# Mutating a nanobody against SutR

The target was the HTH-type transcriptional regulator SutR from Sporomusaceae.

Target sequence: MSFGKNVKLARIEKKLSLQELASLSGVSVSMLSKIERGEKTPTIRVAAQIAQGLRLSISYLLNDDFHASVSIVKKNQRKVLYDPVSKIESLIVSPANDVSALKIFQVSLPKSASTGTLPPLNAGGRIYLIVAKGKITVLLDSGIYDLAEGDCILFDANVTHEILNSGDDEAQYFSINDRYGLKLIPPAEFE

Starting nanobody, numbered sequentially along the chain: QVQLVESGGGLVQAGDSLTLSCAASGRISSRSYFGWFRQHPGKEREFVASIYWRVPVTYYADSVKGRFTISRDDVKNMVYLQMNSLKPEDTAVYYCAAMGRGGRLAVPESYDYWGQGTQVTVSS

Structure prediction before any mutation:
């Protein structure tokens, strides 16, 4: 039973007791316990109450491959944003589902191109830029950062920023926009 | 609206130096780029140099690298082009321009505001 397992995993990840989830969802502890063990199948209304209590979508909890869900965006399915003045091309390379906290763009800048001022993301959001080709300059309120091919920069995305192609040829970078500020696993946990 | 007025043009000898000035007035965004372009007789405008207003990030055409320096004074709202080691090939009308949005720094169509131009003539 994938729904009950997904509820239990989500509850434990959010560090909620059964009593706490019961309070948040309006579903009794007894019912939650039975649903988590697969002993009872919830109605749509009860499933919606549990999802609301966890602050998750009901479709997220109903996914049969909750921890192994796969989404593929093929190259020919990418949405393209093109600015005819700068001739900058931005490809949306990440899946377009609303539950994703990350959006990934591939940006191509012709010689001498500047994005102009790019808007901030949500408070707590962060941006990673990885140079795939050529050289870029990242203009922040805090300073100017020159990046070569292979370099990566991370900055708080609650500020405006601007990207300039500082090299002699076309430049490309990936922008990974973390709109909600996901926690990183500390390096010591991988040793 | 930004208004731009160039000055400092004139007749000089090959090898001389000359400084062009561009007085900027009106509403100047700190996120603007300012550029110098030049137009040779019968030719289209060509890029010379650009500078980011808030911090002095510069970009130069290959033909002027090492000889020309763009700078700005944010107290006086001035943009300067110091031209050293002038050659007869540098003879042109020089234009100051400003870009208020993203674009290509070396492309005239990316610039929203233009000055009237100042003549520089370099005799051999």
């Amino acid at each position: 039973m994938s729904f009950g397992k997904n509820v239990k995993l989500a509850r434990i990840e959010k560090k909620l007791s059964l009593q706490e989830l019961a309070s948040l969802s309006g579903v009794s502890v007894s019912m939650l316990s039975k649903i988590e063990r697969g002993e009872k199948t919830p109605t749509i209304r009860v499933a919606a109450q549990i999802a609301q209590g966890l602050r998750l979508s009901i479709s997220y909890l109903l996914n049969d491959d909750f921890h192994a869900s796969v989404s593929i965006v093929k190259k020919n399915q990418r949405k393209v944003l093109y600015d005819p003045v700068s001739k900058i091309e931005s490809l949306i390379v990440s899946p377009a589902n609303d539950v994703s906290a990350l959006k990934i763009f591939q940006v191509s800048l012709p010689k001498s191109a500047s994005t102009g001022t790019l808007p901030p993301l949500n408070a707590g959001g962060r941006i990673y830029l990885i140079v795939a080709k050529g050289k870029i300059t990242v203009l922040l309120d805090s300073g100017i950062y020159d990046l070569a091919e292979g370099d990566c920069i991370l900055f708080d995305a609650n500020v405006t920023h601007e990207i300039l192609n500082s090299g002699d040829d076309e430049a490309q970078y990936f922008s990974i926009n973390d709109r909600y500020g996901l926690k990183l696993i500390p390096p010591a946990e991988f040793e | 609206q930004v208004q731009l007025v160039e000055s400092g043009g004139g007749l000089v000898q090959a090898g001389d130096s000359l400084t062009l000035s561009c007085a900027a007035s009106g509403r100047i965004s700190s996120r603007s780029y300012f550029g110098w372009f030049r137009q040779h007789p019968g030719k289209e405008r060509e890029f010379v140099a650009s500078i980011y207003w808030r911090v002095p990030v510069t970009y130069y055409a290959d033909s002027v690298k090492g000889r020309f320096t763009i700078s700005r004074d944010d107290v006086k709202n001035m943009v300067y082009l110091q031209m050293n080691s002038l050659k007869p090939e540098d003879t042109a009308v020089y234009y100051c321009a400003a870009m208020g949005r993203g674009g290509r720094l070396a492309v005239p169509e990316s610039y929203d505001y233009w000055g009237q131009g100042t003549q520089v003539t370099v005799s051999s």

All structures and binding effects here were computed, and experiments might show something different.

## Variant 1: G102→K, G103→Y and L105→H

Together, the CDR3 mutations G102→K, G103→Y and L105→H were predicted to weaken binding. In the starting nanobody, G102 only grazed the target, G103 and L105 formed backbone hydrogen bonds with target S114 and S112 respectively, and L105 rested against target L164. The variant could not be placed reliably, and no single mutation could be blamed. The starting design remained the baseline.

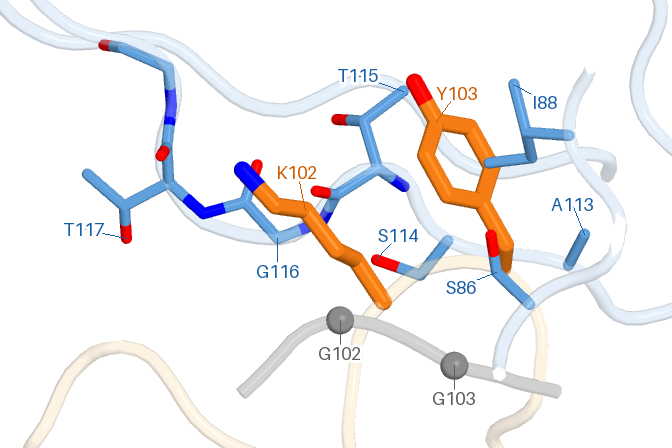
G102→K and G103→Y are overlaid on the earlier pose near target S86, S114 and T115, with old side chains gray, new ones orange and target residues blue. These views use one predicted model apiece and draw its polar contacts as dashes; the text goes by what most predictions agree on, which may be fewer bonds.

## Variant 2: A106→E

With A106→E in CDR3, computed binding went up. Alanine had only brushed target S112, whereas glutamate lay against it and formed a salt bridge with target K111. Binder L105 also gained a hydrogen bond from its backbone to target S112. Pairing opposite charges probably explained the gain, and this variant became the baseline.

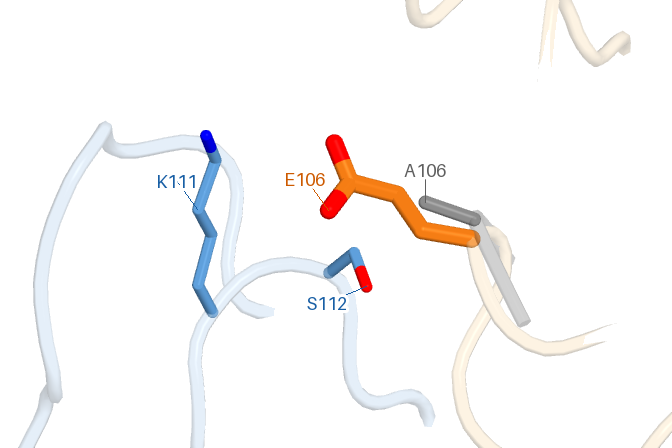
A106→E is shown with target K111 and S112.

## Variant 3: L105→T

Predicted affinity was lower with L105→T. Threonine kept the backbone pairing with target S112, but lost leucine's additional hydrogen bond there and its packing against target S112 and L164. Binder Y52 also took over from Y33 in bonding to target E162. The shorter side chain may have covered the nonpolar L164 less well, and leucine was kept.

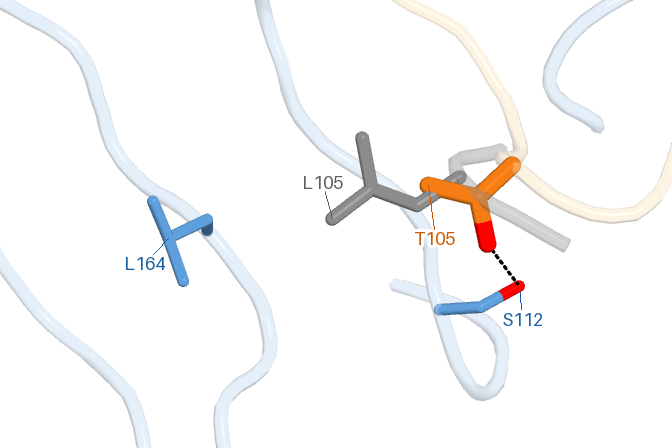
L105→T is shown with target S112 and L164.

## Variant 4: R104→I

The modelled interaction got weaker with R104→I in CDR3. Arginine had stretched along target S86, K87 and A113, contacts that a shorter, branched side chain might not have reproduced in this loop. No dependable pose emerged to confirm that, and the baseline stood.

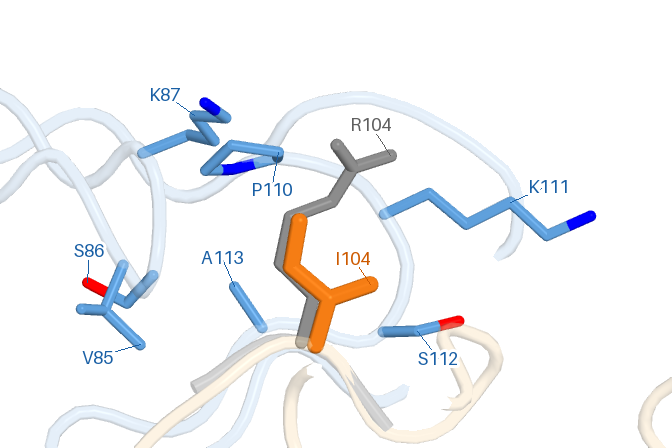
R104→I appears beside target S86, K87, P110 and A113.

## Variant 5: G103→T

G103→T sent computed binding sharply down and was not kept. Glycine had paired its backbone with that of target S114, while the variant's placement was uncertain. Having no side chain, glycine allows close approach and unusual backbone angles, and either could have mattered here.

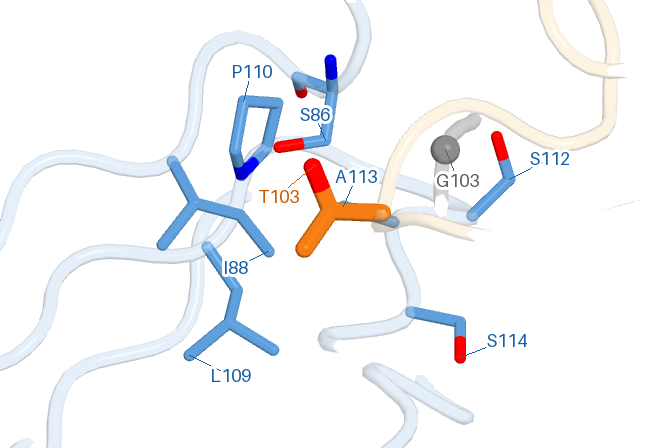
G103→T is overlaid on the earlier pose near target S86, I88, A113 and S114.

## Variant 6: G103→Y

The G103→Y variant was predicted to bind far more weakly than the baseline. It could not be positioned with confidence, so the fate of the bond to target S114 was unknown. As both threonine and a large aromatic residue fared badly, the site probably had little room for a side chain.

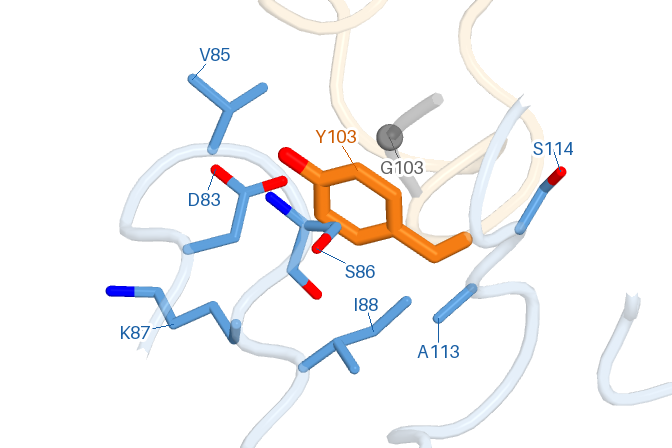
G103→Y is overlaid on the earlier pose near target V85, S86, K87 and S114.

## Variant 7: L105→Y

L105→Y made predicted affinity much lower. Leucine had fitted against target S112 and L164 while its backbone bonded to S112. A rigid ring may have crowded that arrangement, although the variant gave no trustworthy structure to inspect.

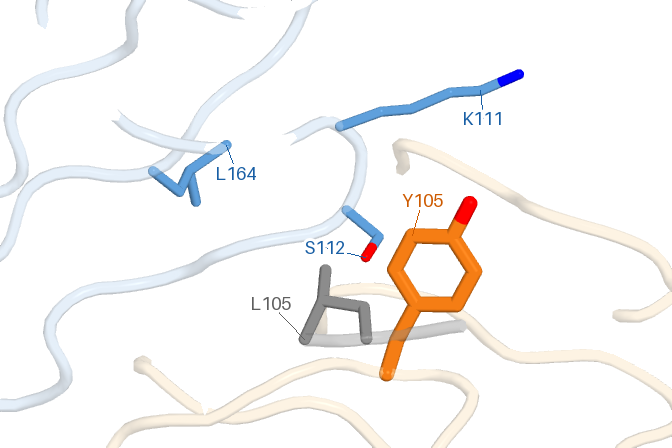
L105→Y is drawn with target K111, S112 and L164.

## Variant 8: L105→F

With L105→F, the modelled interaction became much weaker, and the binding geometry was unresolved. Phenylalanine lacks tyrosine's hydroxyl, so the ring they share was the likelier problem. Hydrophobic character alone did not seem enough to replace leucine against target L164.

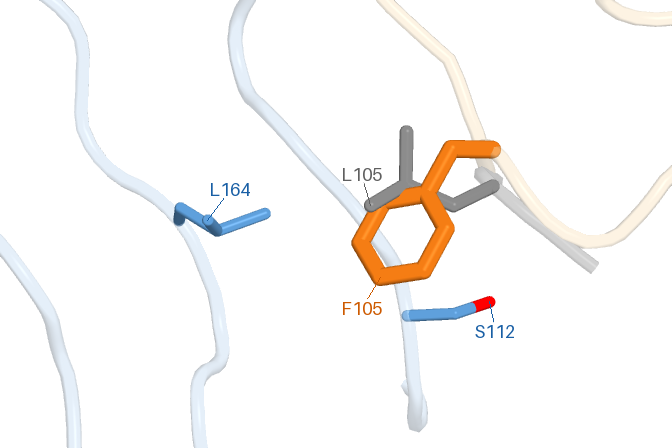
L105→F is drawn with target S112 and L164.

## Variant 9: R104→K

R104→K was predicted to weaken binding greatly. Lysine preserved the positive charge, so charge alone could not account for arginine's fit along target S86, K87 and A113. Without a reliable pose, it was unclear why lysine fared even worse than isoleucine.

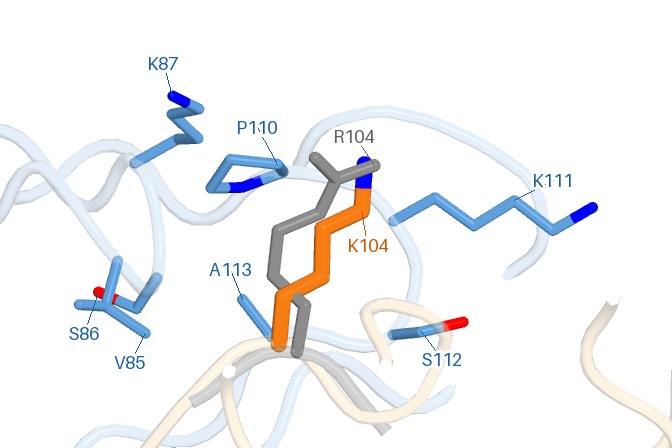
R104→K appears beside target S86, K87, P110 and A113.

## Variant 10: Y33→S

Computed binding went down with Y33→S in CDR1. Tyrosine had leaned on target S114 and E162 and hydrogen-bonded to the latter, but serine made no lasting contact. It still had a hydroxyl, yet probably lacked the reach and surface of the ring. Binder L105 also lost a hydrogen bond to target S112.

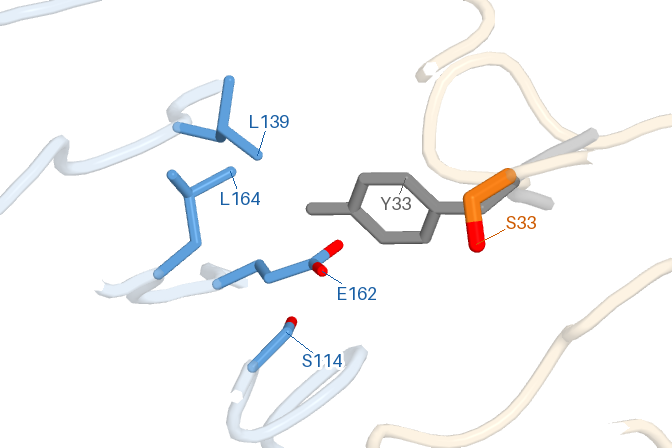
Y33→S is shown with target S114, L139, E162 and L164.

## Variant 11: R101→L

The nanobody carrying R101→L in CDR3 was predicted to bind more weakly. Arginine had touched target V85, whereas leucine found no consistent partner, and binder L105 again lost a hydrogen bond to target S112. Reaching the valine may have mattered more than matching its nonpolar character.

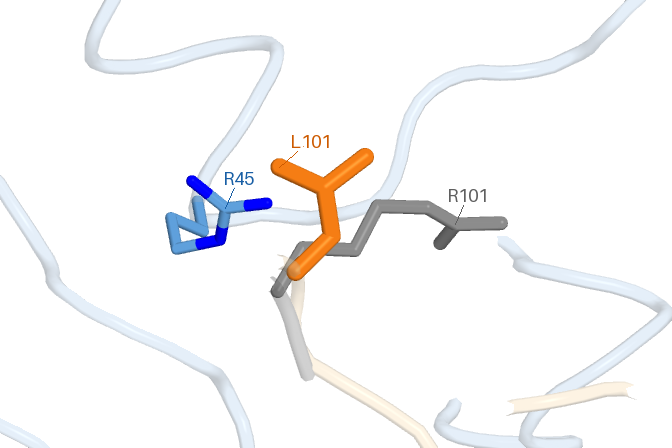
R101→L is shown with target R45, the old binder superimposed on the new pose.

## Variant 12: L105→D

L105→D lowered predicted affinity. Leucine's nonpolar contact with target L164 would have been hard for a short, charged aspartate to replace, since burying a carboxylate is costly. This remained an inference, because the variant had no well-defined placement.

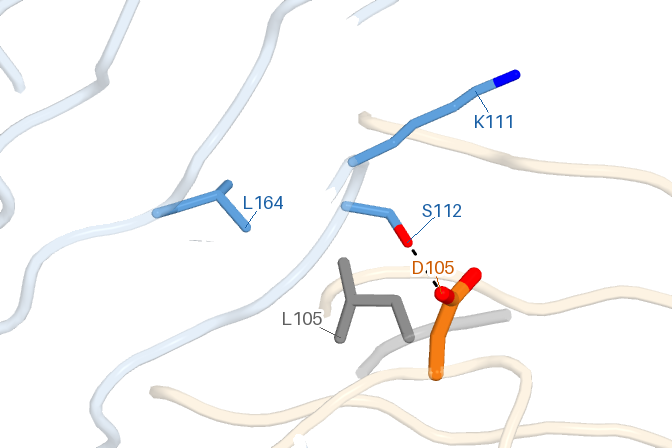
L105→D is drawn with target K111, S112 and L164.

## Variant 13: M99→I, G103→F and E106→G

Combining M99→I, G103→F and E106→G in CDR3 made the modelled interaction far weaker. M99 had made no persistent contact, but G103 had bonded to target S114, and E106 had supplied the charge paired with target K111. Added bulk and lost charge were both plausible causes, though they could not be separated and the pose was uncertain. The baseline still carried only A106→E.

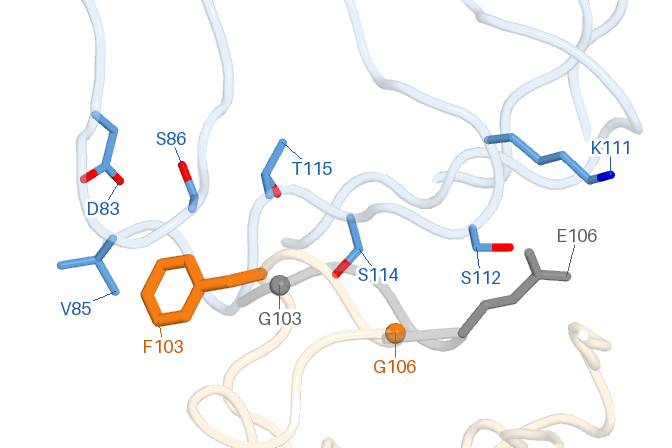
G103→F and E106→G appear with target S86, K111, S112 and S114.

## Variant 14: M99→A

M99→A was predicted to strengthen binding, and it joined the baseline. Neither side chain engaged the target steadily. Elsewhere, binder R31 gained a hydrogen bond to target T117, binder Y52 moved from target L139 to L164, and binder V55 met L139. Binder Y33 lost its bond to target E162, and binder L105 its packing against target S112. The effect was presumably indirect, perhaps through loop shape, but these exchanges did not clearly explain it.

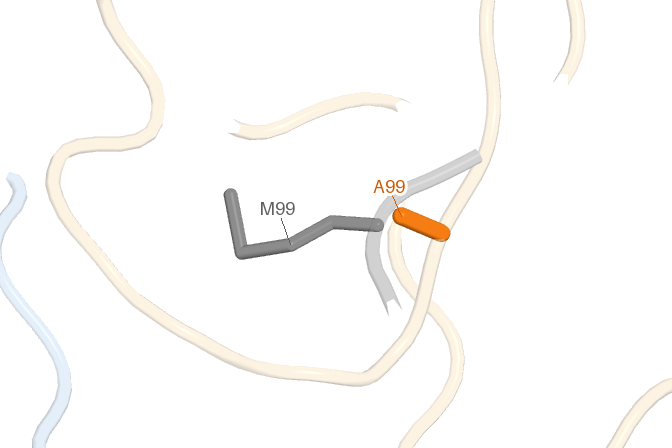
M99→A is shown with no target residue near enough to draw.

## Variant 15: L105→Q

With L105→Q, computed binding fell steeply, and the baseline was unchanged. Glutamine retained the backbone hydrogen bonds to target S112. However, the binder lost the E106 salt bridge to target K111, the R31 bond to target T117 and the V55 contact with target L139. Binder R54 gained contacts with target L140 and I144, apparently too little to compensate.

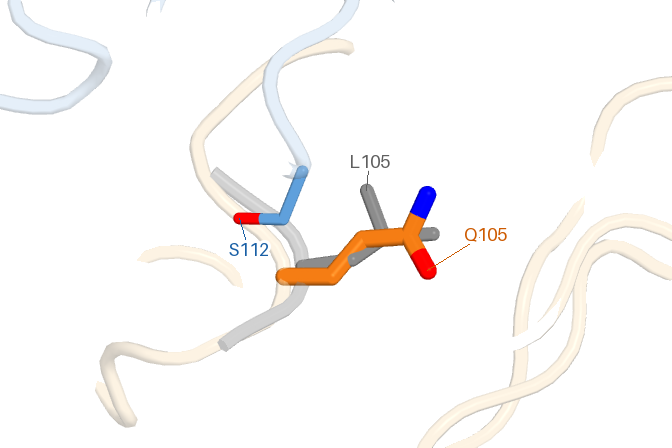
L105→Q is drawn with target S112.

## Variant 16: V57→I, R104→I and L105→T

The variant with V57→I in CDR2, R104→I and L105→T was predicted to bind more tightly, and it became the baseline. The pose shifted. Binder I57 kept valine's contact with target S166 but not with L164. Binder I104 lay against target K87 and P110, removing a positive charge from beside that lysine. Binder T105 kept the backbone bonds to target S112, nestled against it, and used its hydroxyl to bond with the serine's backbone and side chain. Binder S32 and Y52 gained hydrogen bonds to target E162 and the A113 backbone, respectively.

R104→I and L105→T had each lowered predicted affinity alone, on an earlier baseline. Their value therefore seemed to depend on context, possibly the shifted pose, and no single mutation could take the credit.

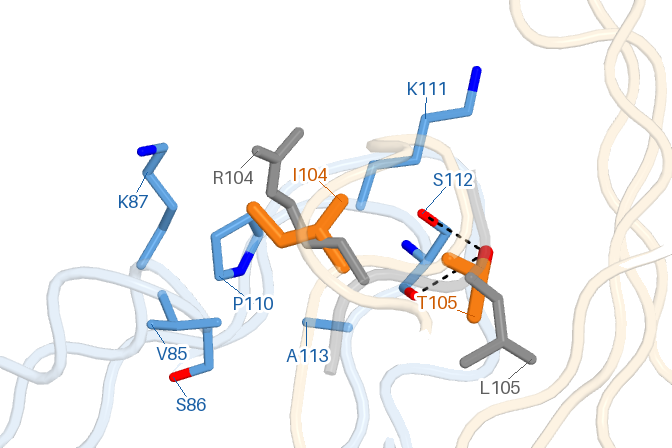
R104→I and L105→T appear with target K87, P110 and S112.

## Variant 17: Y52→R, I104→R and T105→L

Predicted affinity was far lower when Y52→R in CDR2 accompanied the reversions I104→R and T105→L. The pose moved again. Binder Y52 had touched target L164 and N165 and bonded to the backbones of target A113 and N165. Arginine instead met target L139 and formed a salt bridge with target E162. Binder R104 brought its charge back beside target K87, while binder L105 kept only the backbone pairing with target S112. Binder S32 and R54 also lost hydrogen bonds, although Y33 gained some. The new salt bridge apparently did not offset the combined losses, and the baseline stayed.

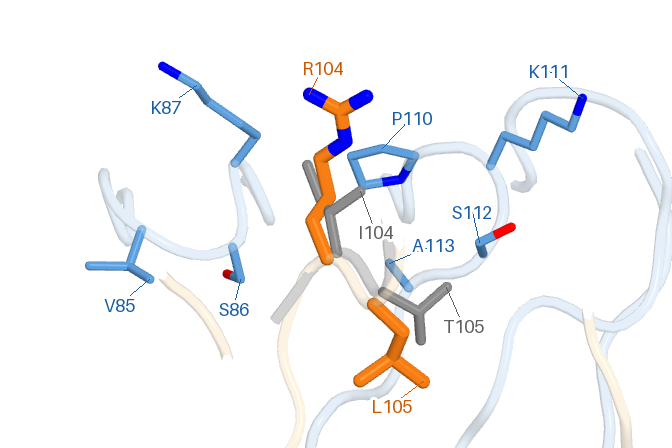
I104→R and T105→L appear with target S86, K87, P110 and S112.

## Variant 18: Y59→K, G103→L and T105→H

Y59→K in CDR2, G103→L and T105→H together drove computed binding far down. Binder Y59 had rested on target K111 and S112 and bonded to the backbones of target N165 and G167, while binder G103 and T105 had held target S114 and S112. Each mutation could have disturbed this network, but no credible pose was available to show how.

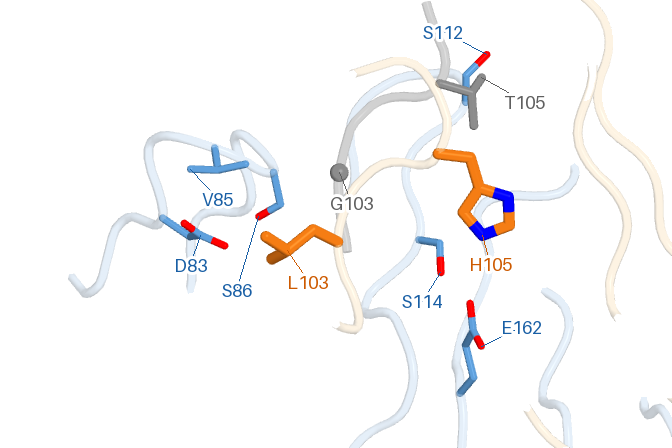
G103→L and T105→H are shown with target S86, S112, S114 and E162.

## The final design

Variant 16 was the best overall, carrying V57→I, M99→A, R104→I, L105→T and A106→E. It was predicted to bind much more tightly than the starting nanobody, with moderate confidence in the modelled interface.

Final sequence: QVQLVESGGGLVQAGDSLTLSCAASGRISSRSYFGWFRQHPGKEREFVASIYWRVPITYYADSVKGRFTISRDDVKNMVYLQMNSLKPEDTAVYYCAAAGRGGITEVPESYDYWGQGTQVTVSS

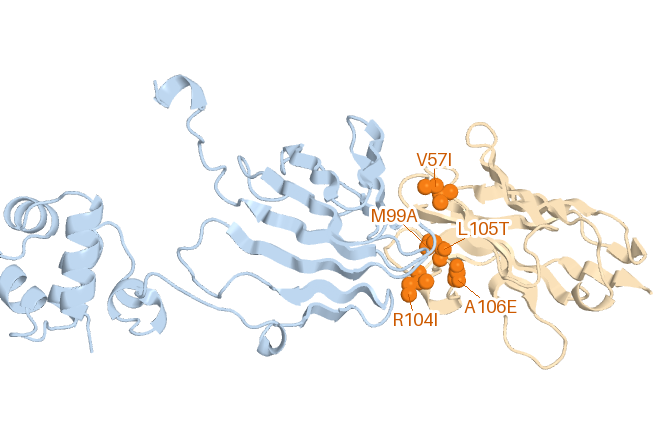
The whole complex is shown with the target pale blue, the binder pale orange and the side chains that differ from the start as orange spheres.

## What the predictions favored against SutR

The predictions favored a CDR3 whose backbone paired with target S112 and S114, with glycine at binder position 103 and glutamate at 106 to meet target K111. At binder positions 104 and 105, they favored nonpolar isoleucine and small, hydrogen-bonding threonine, but only as a set with I57, in a design that already had the small alanine at 99.

Around that core, they favored keeping the binder's aromatic Y33 and long R101. Binder Y52 and Y59 supplied ring packing and hydrogen bonds to the target backbone, although neither was tested alone. The changes to avoid were replacing glycine at 103, placing lysine at 104, and placing an aromatic ring, aspartate or glutamine at 105.